# Minibinder variants against a polymerase beta-like domain

The target, from a Planctomycetia DNA polymerase beta-like N-terminal domain-containing protein: MTLTNQDIARRLREHANKLARAGNNLYRIRAFRSAAMAVLGLPADVTELLASGGPGELERVPGIGKSLATTIAGYLIAPVPTDGGMAA

The starting binder, 91 residues long: SPEAKLAALKRKLRKLKKVDNKLQRKVGKPDAKIQANEGGGDEALMARLKAQFQAINRQIKAQDEKIMAVILKVRAQERAVARARRRRRGQ

The two are predicted to dock like this:
Amino acid sequence: MTLTNQDIARRLREHANKLARAGNNLYRIRAFRSAAMAVLGLPADVTELLASGGPGELERVPGIGKSLATTIAGYLIAPVPTDGGMAA
Amino acid sequence: SPEAKLAALKRKLRKLKKVDNKLQRKVGKPDAKIQANEGGGDEALMARLKAQFQAINRQIKAQDEKIMAVILKVRAQERAVARARRRRRGQ
């Protein structure tokens, strides 16, 4: 199963809301919200960017730092992208 | 025109982001007071500050929903502009 940019943005926003309810670090809350907006505005699919150049491609996107790039990549690890090794 | 509609959506997005910036500044005040008073033992004060933080956070959440809805419209309209430009080239 391939997550869309909307799916990824939703997960980032949900995590930001969870952090806010817990009273977590305001910088982390803002980072997750900013990354969600950046992902949603991308003209290219995050899954394609990761497939072509890994998490480093995401780090180049304004609003997505190294930590958030790793988090987003983690959302996509569980599905196996090849037909022969399906887990989804 | 498709370009004019895109410009209008982008103006709307900029206005929504300005409101978001104001809310971000507003939430920083109770956030700073919560951090400064953590472990201080004044439970009534902390309860009031956390309530204030959460009230503003609800406003921010609602504002973010509006922003993301407009971002989707901007993306869709950017595709429409691209299609219109290809059609005008005589394709």
């Amino acid at each position: 199963m391939t997550l869309t940019n909307q799916d990824i943005a939703r997960r980032l926003r949900e995590h930001a809301n969870k952090l806010a309810r817990a009273g977590n670090n305001l910088y982390r809350i803002r980072a997750f919200r900013s990354a969600a907006m950046a992902v949603l505005g991308l003209p290219a699919d995050v899954t394609e960017l990761l497939a072509s150049g890994g998490p480093g491609e995401l780090e180049r996107v304004p609003g997505i730092g190294k930590s958030l790039a790793t988090t987003i990549a983690g959302y996509l690890i569980a599905p196996v992208p090849t037909d022969g090794g399906m887990a989804a | 025109s498709p370009e004019a509609k895109l410009a209008a959506l982008k103006r709307k997005l900029r206005k929504l982001k300005k409101v978001d910036n104001k809310l971000q500044r507003k939430v920083g005040k109770p956030d700073a007071k919560i951090q400064a008073n953590e472990g201080g033992g004044d439970e009534a004060l902390m309860a009031r500050l956390k309530a204030q933080f959460q009230a503003i956070n609800r406003q921010i959440k609602a504002q973010d929903e509006k922003i993301m809805a407009v971002i989707l419209k901007v993306r869709a309209q950017e595709r429409a502009v691209a299609r219109a430009r290809r059609r005008r080239r005589g394709q």

The site is mostly helical. The binder's first helix lies against target Leu26 and Arg30, while its second runs from target Ala20 past Arg33, Met37 and Leu40 to the loop at Leu42 and Pro43. All structures and binding outcomes here are predicted rather than measured. Each step mutates the incumbent, the best binder so far.

## Methionine in place of Gln24, isoleucine in place of Met68

For this variant, predicted binding improves. Gln24 hydrogen-bonds to target Arg30; methionine gives that up but lies against both Arg30 and Leu26. Ile68 keeps methionine's contacts with target Arg13 and Leu40, while binder Leu72 eases away from the surface. Broader nonpolar contact at 24 may help, but the mutations cannot be separated. Both carry forward.

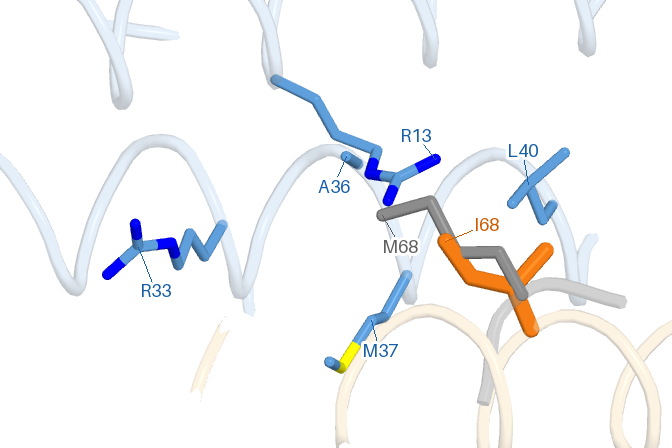
Isoleucine (new, orange) in place of Met68 (old, gray), with target residues in blue, including Arg13, Met37 and Leu40. Dashes in these pictures mark polar contacts in a single prediction; a bond that most other predictions lack is treated as absent in the text.

## Methionine in place of Gln54

The predicted outcome against the incumbent is a large loss. Gln54 hydrogen-bonds to the backbone of target Ala20, and methionine has no side-chain donor to offer. That may explain why no reliable complex emerges.

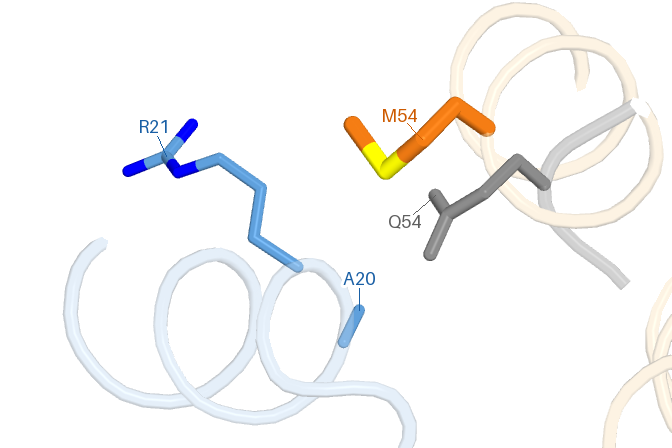
Methionine in place of Gln54, with target Ala20 and Arg21.

## Phenylalanine in place of Met24, leucine in place of Ile71

Modelled affinity worsens. Phe24 still meets target Leu26 and Arg30, and Leu71 still meets target Met37 and Leu40. With the same partners throughout, the contacts do not explain the decline.

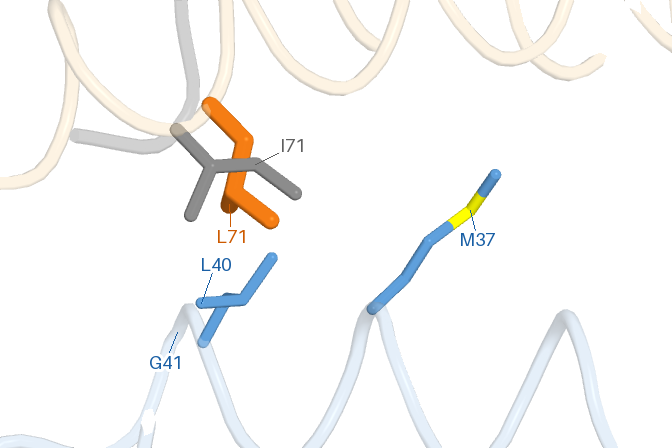
Leucine in place of Ile71, with target Met37, Leu40 and Gly41.

## Valine in place of Asn57

With valine, binding is expected to deteriorate sharply. Asn57 hydrogen-bonds to target Arg33, whereas the variant cannot be placed with confidence. Valine has no polar group and is probably too short to compensate by packing.

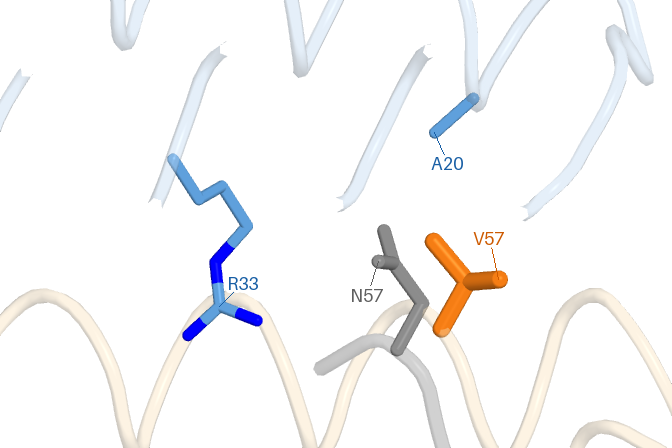
Valine in place of Asn57, with target Ala20 and Arg33.

## Tyrosine in place of Asn57

Against the incumbent, the computed result is a large gain. Tyrosine trades the hydrogen bond to target Arg33 for one to Asn17 and rests against Asn17, Ala20 and Ile29. Binder Asp20 also gains a salt bridge to target Arg33. The ring plausibly fills space that neither asparagine nor valine reaches, while retaining a polar tip. Tyr57 carries forward.

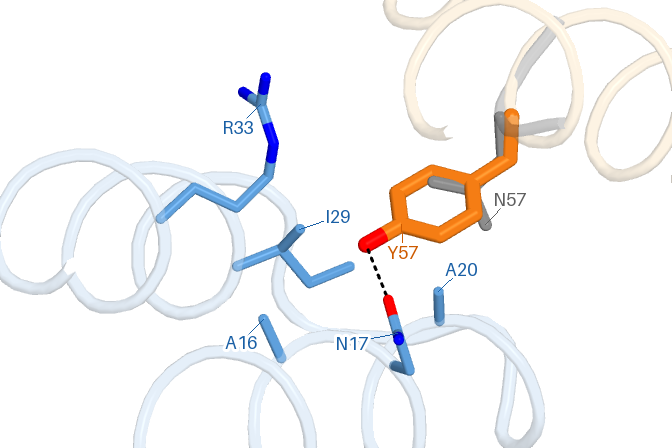
Tyrosine in place of Asn57, with target Asn17, Ala20, Ile29 and Arg33.

## Glutamine in place of Asp64

Predicted affinity falls. Asp64 forms a salt bridge with target Arg33 and touches Met37; glutamine merely leans on target Arg13 and Arg33. The likely cost is a charge pair lost with no hydrogen bond to replace it.

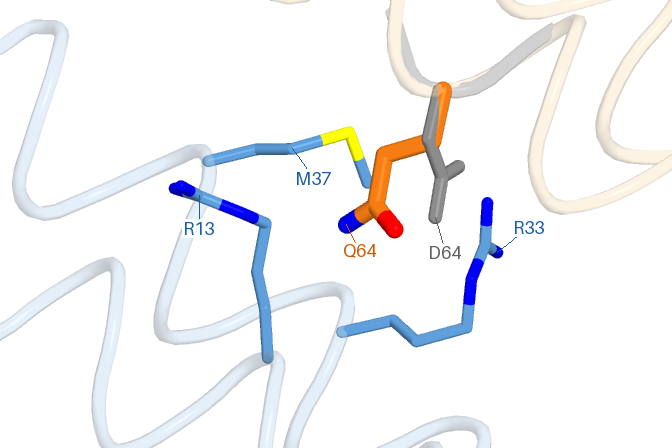
Glutamine in place of Asp64, with target Arg13, Arg33 and Met37.

## Tyrosine in place of Asp31, phenylalanine in place of Gln54

For this pair, modelled binding deteriorates. Tyr31 keeps aspartate's contact with target Leu26, adds a hydrogen bond to its backbone and reaches Asn25. Phe54 sits against target Ala20 and Arg21 but forfeits the bond to the Ala20 backbone. Given the methionine result, position 54 is the likelier cause.

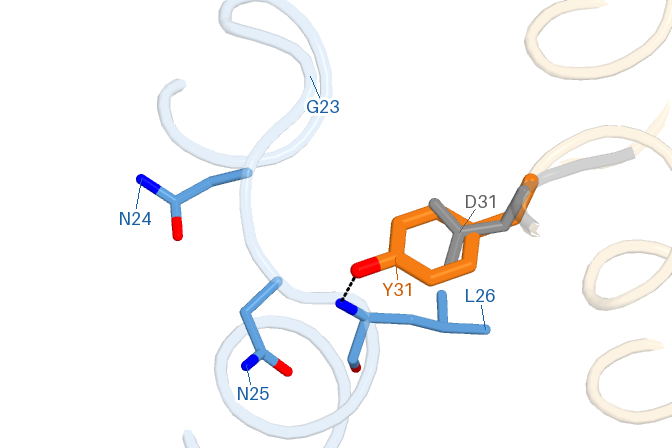
Tyrosine in place of Asp31, with target Gly23, Asn24, Asn25 and Leu26.

## Asparagine in place of both Asp64 and Arg75

The predicted outcome is a heavy loss. Asn64 loses the salt bridge and only grazes target Arg13, Arg33 and Met37. Arg75 spans target Gly41, Leu42 and Pro43 and hydrogen-bonds to the Leu42 backbone; the shorter asparagine bonds to the Leu40 backbone instead. Either mutation, or both, could be responsible.

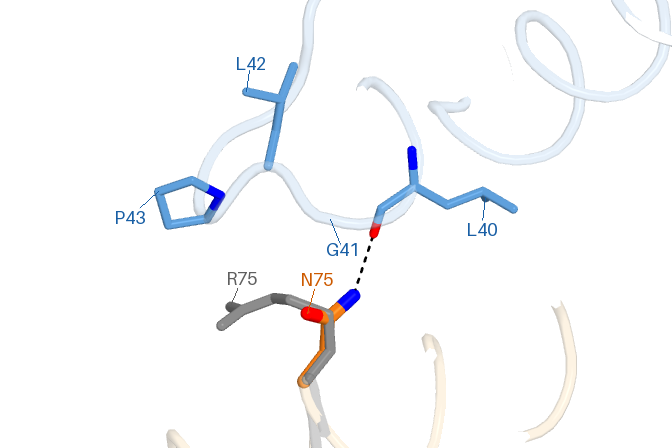
Asparagine in place of Arg75, with target Leu40 through Pro43.

## Leucine in place of Phe53, isoleucine in place of Leu72

Computed affinity drops steeply. In the incumbent, Phe53 rests on target Ala20 and Leu72 only brushes target Gln6 and Leu40; the variant has no dependable bound arrangement. Losing the ring may matter more, though a beta-branched residue at 72 could also strain the helix.

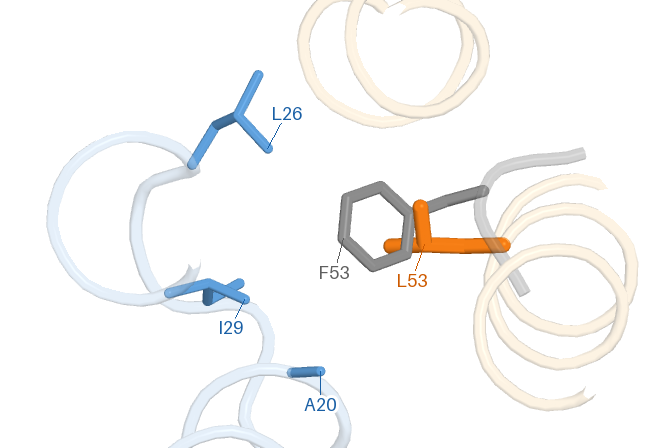
Leucine in place of Phe53, with target Ala20, Leu26 and Ile29.

## Glutamate in place of Arg75

With glutamate, binding is predicted to weaken greatly. Only the contact with target Gly41 survives, and the binder shifts. Glutamate is shorter and cannot donate a hydrogen bond to the target's Leu42 backbone, suggesting that this loop needs arginine's reach and donors.

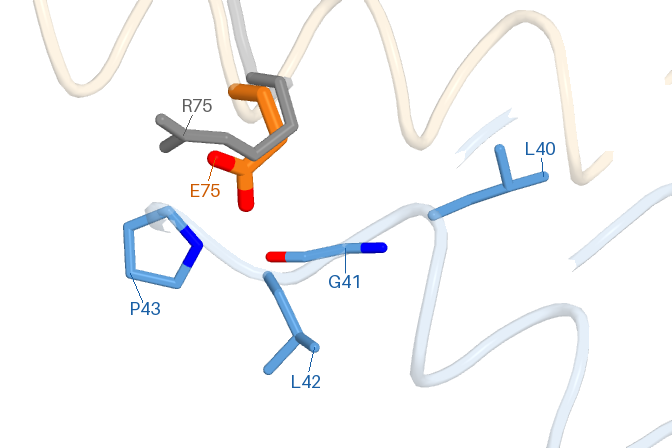
Glutamate in place of Arg75, with target Leu40 through Pro43.

## Tryptophan in place of Met24, lysine in place of Gln35

Relative to the incumbent, the modelled outcome is a gain. Trp24 retains target Leu26 and Arg30 and extends to Ile29 and Arg33. Lys35 skims target Gly23 and Asn24, where glutamine has no steady contact.

The neighbors rearrange: binder Tyr57 gains a hydrogen bond to target Arg33, binder Asp20 and Ile60 release that arginine, and binder Phe53 leaves target Ala20. The broad indole, suited to aliphatic groups and arginine side chains alike, is a plausible contributor, though it is not tested alone. Both mutations carry forward.

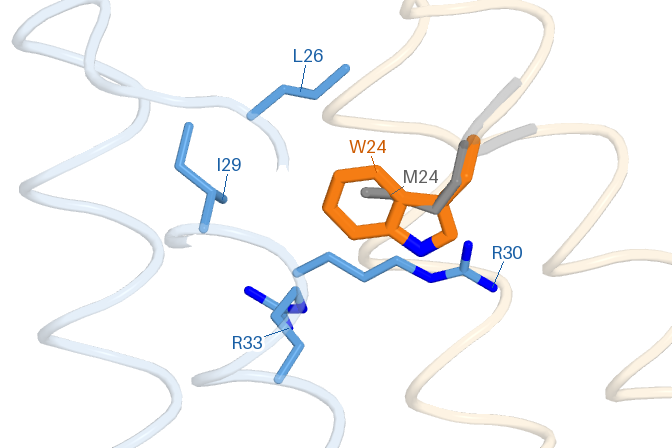
Tryptophan in place of Met24, with target Leu26, Ile29, Arg30 and Arg33.

## Methionine in place of Asp20

Predicted affinity is roughly maintained. Asp20 now pairs with target Arg30, whereas methionine scarcely reaches target Met37, which binder Asp64 stops touching. This salt bridge seems dispensable, but the incumbent stays.

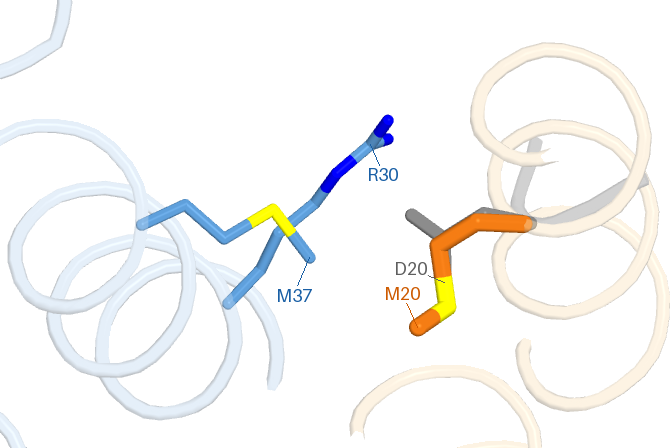
Methionine in place of Asp20, with target Arg30 and Met37.

## Valine in place of Tyr57, tyrosine in place of Ile68

For this variant, computed binding deteriorates severely. Val57 just grazes target Ala20, giving up tyrosine's packing and its hydrogen bonds to Asn17 and Arg33, and binder Trp24 loses target Leu26. Tyr68 adds target Ala36 and Met37 to Arg13 and Leu40. Any benefit there appears outweighed, consistent with the earlier valine at 57.

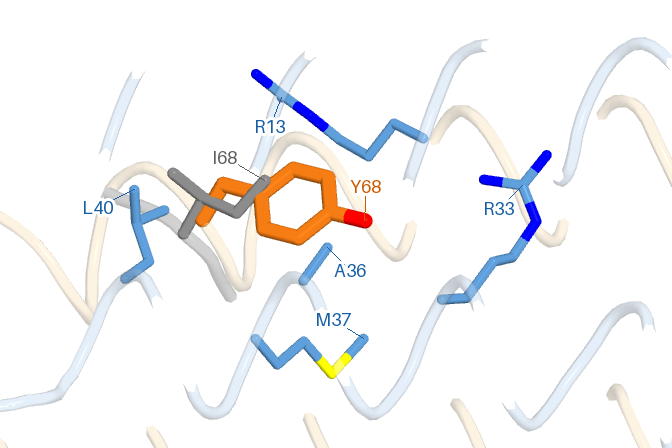
Tyrosine in place of Ile68, with target Arg13, Ala36, Met37 and Leu40.

## Glutamine in place of Phe53, tyrosine in place of Ile67

The expected result is a large loss. Phe53 now rests on target Leu26, while glutamine finds no steady partner. Tyr67, like isoleucine, contacts target Met37. Binder Tyr57 loses its hydrogen bonds, and new contacts, including a salt bridge from binder Glu65 to target Arg13, do not compensate. Phe53 may help position Tyr57, though bulk at 67 could also disturb it.

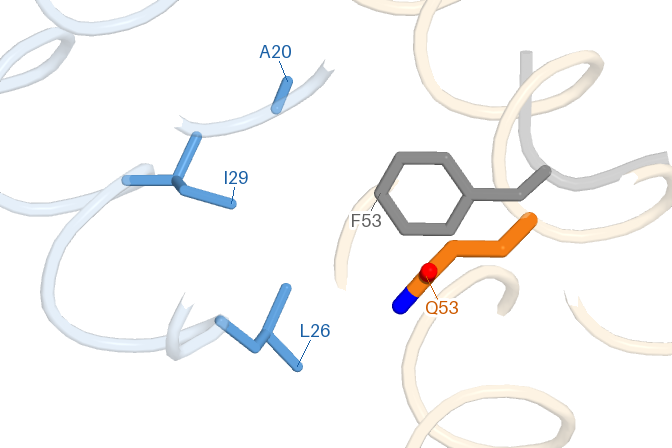
Glutamine in place of Phe53, with target Ala20, Leu26 and Ile29.

## Alanine in place of Asp64, tryptophan in place of Ile68

Modelled affinity worsens greatly, and no convincing complex forms. Alanine cannot keep the salt bridge to target Arg33, and tryptophan may crowd isoleucine's place beside target Arg13 and Leu40.

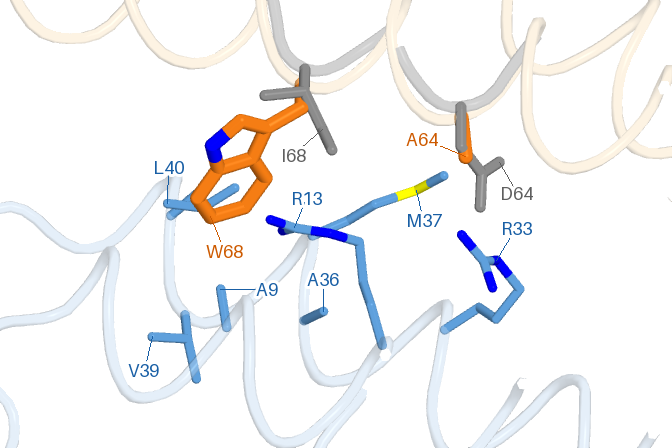
Alanine in place of Asp64 and tryptophan in place of Ile68, overlaid on the incumbent's pose, with target Arg13, Arg33, Met37 and Leu40.

## Arginine in place of Ile71, alanine in place of Leu72

Here binding is predicted to weaken drastically, leaving the binder's placement uncertain. Ile71 covers target Met37 and Leu40, a greasy patch that probably tolerates charge poorly. Leu72 hardly reaches target Gln6, although trimming it may contribute.

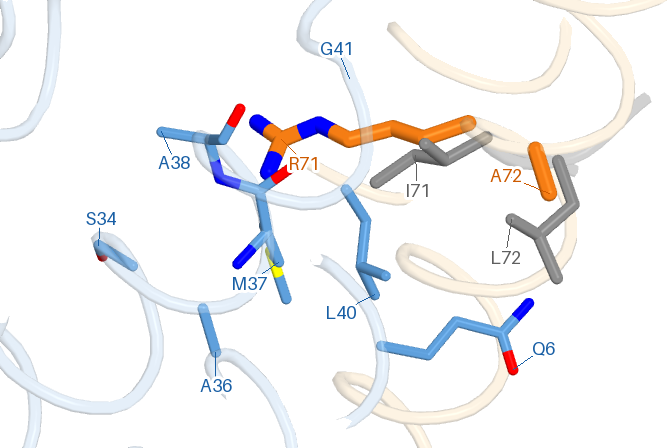
Arginine in place of Ile71 and alanine in place of Leu72, overlaid on the incumbent's pose, with target Gln6, Met37 and Leu40.

## Threonine in place of Lys61, glutamine in place of Asp64

The computed outcome is a wash. Lys61 only brushes target Asn17 and Arg33, while threonine settles against Arg33. Gln64 replaces the salt bridge to that arginine with a hydrogen bond and keeps target Met37. This may explain why glutamine is now tolerated, whether Thr61 or the changed incumbent enables it. Neither mutation is kept.

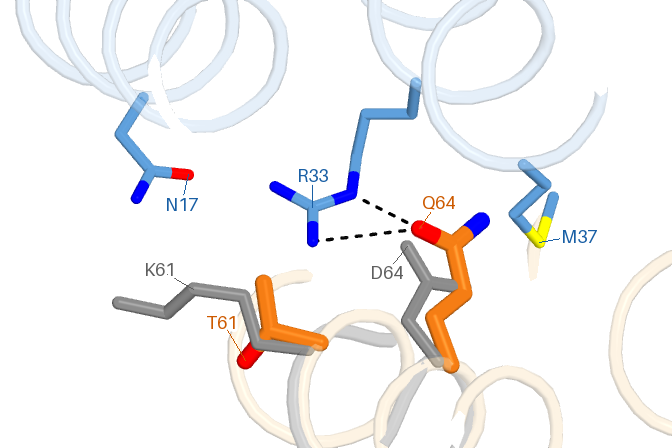
Threonine in place of Lys61 and glutamine in place of Asp64, with target Asn17, Arg33 and Met37.

## Aspartate in place of Ala69, asparagine in place of Arg89

Predicted affinity holds about level. Neither position steadily contacts the target before or after. Binder Gln54 loses its bond to target Ala20, so that bond alone may not explain the earlier losses involving 54. The incumbent stays.

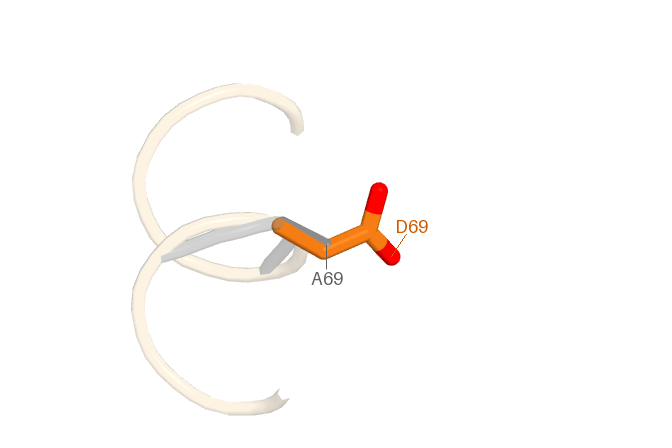
Aspartate in place of Ala69, with no target residue close enough to draw.

## What the target wants from a binder

The best design, predicted to bind far better than the start, carries Trp24, Lys35, Tyr57 and Ile68: SPEAKLAALKRKLRKLKKVDNKLWRKVGKPDAKIKANEGGGDEALMARLKAQFQAIYRQIKAQDEKIIAVILKVRAQERAVARARRRRRGQ

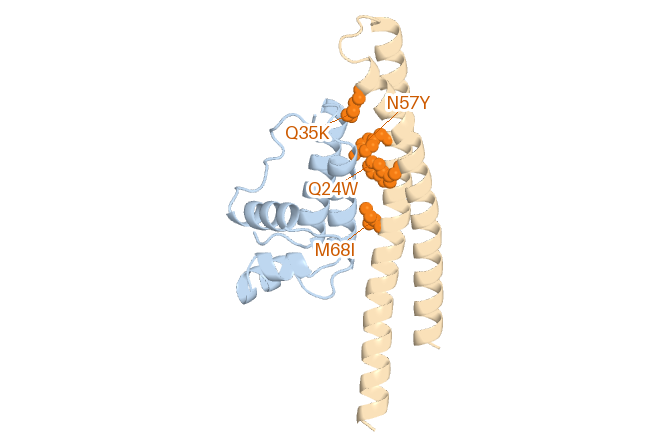
The final complex, with the target pale blue, the binder pale orange and side chains that differ from the start as orange spheres.

The predictions favor large aromatics around target Ile29 and Arg33: most clearly tyrosine at binder position 57, which both packs and hydrogen-bonds, and probably tryptophan at 24. They favor aliphatic side chains at binder 67, 68 and 71 over target Met37 and Leu40, a polar partner for target Arg33 at binder 64, most dependably aspartate, and arginine at binder 75 to reach the target's loop. Binder Phe53 and Gln54 are best retained.

They disfavor valine at binder 57, nonpolar replacements at 54 and glutamate at 75. Paired mutations also caution, less firmly, against removing the ring at 53, introducing charge at 71 or placing bulky aromatics at 67 and 68.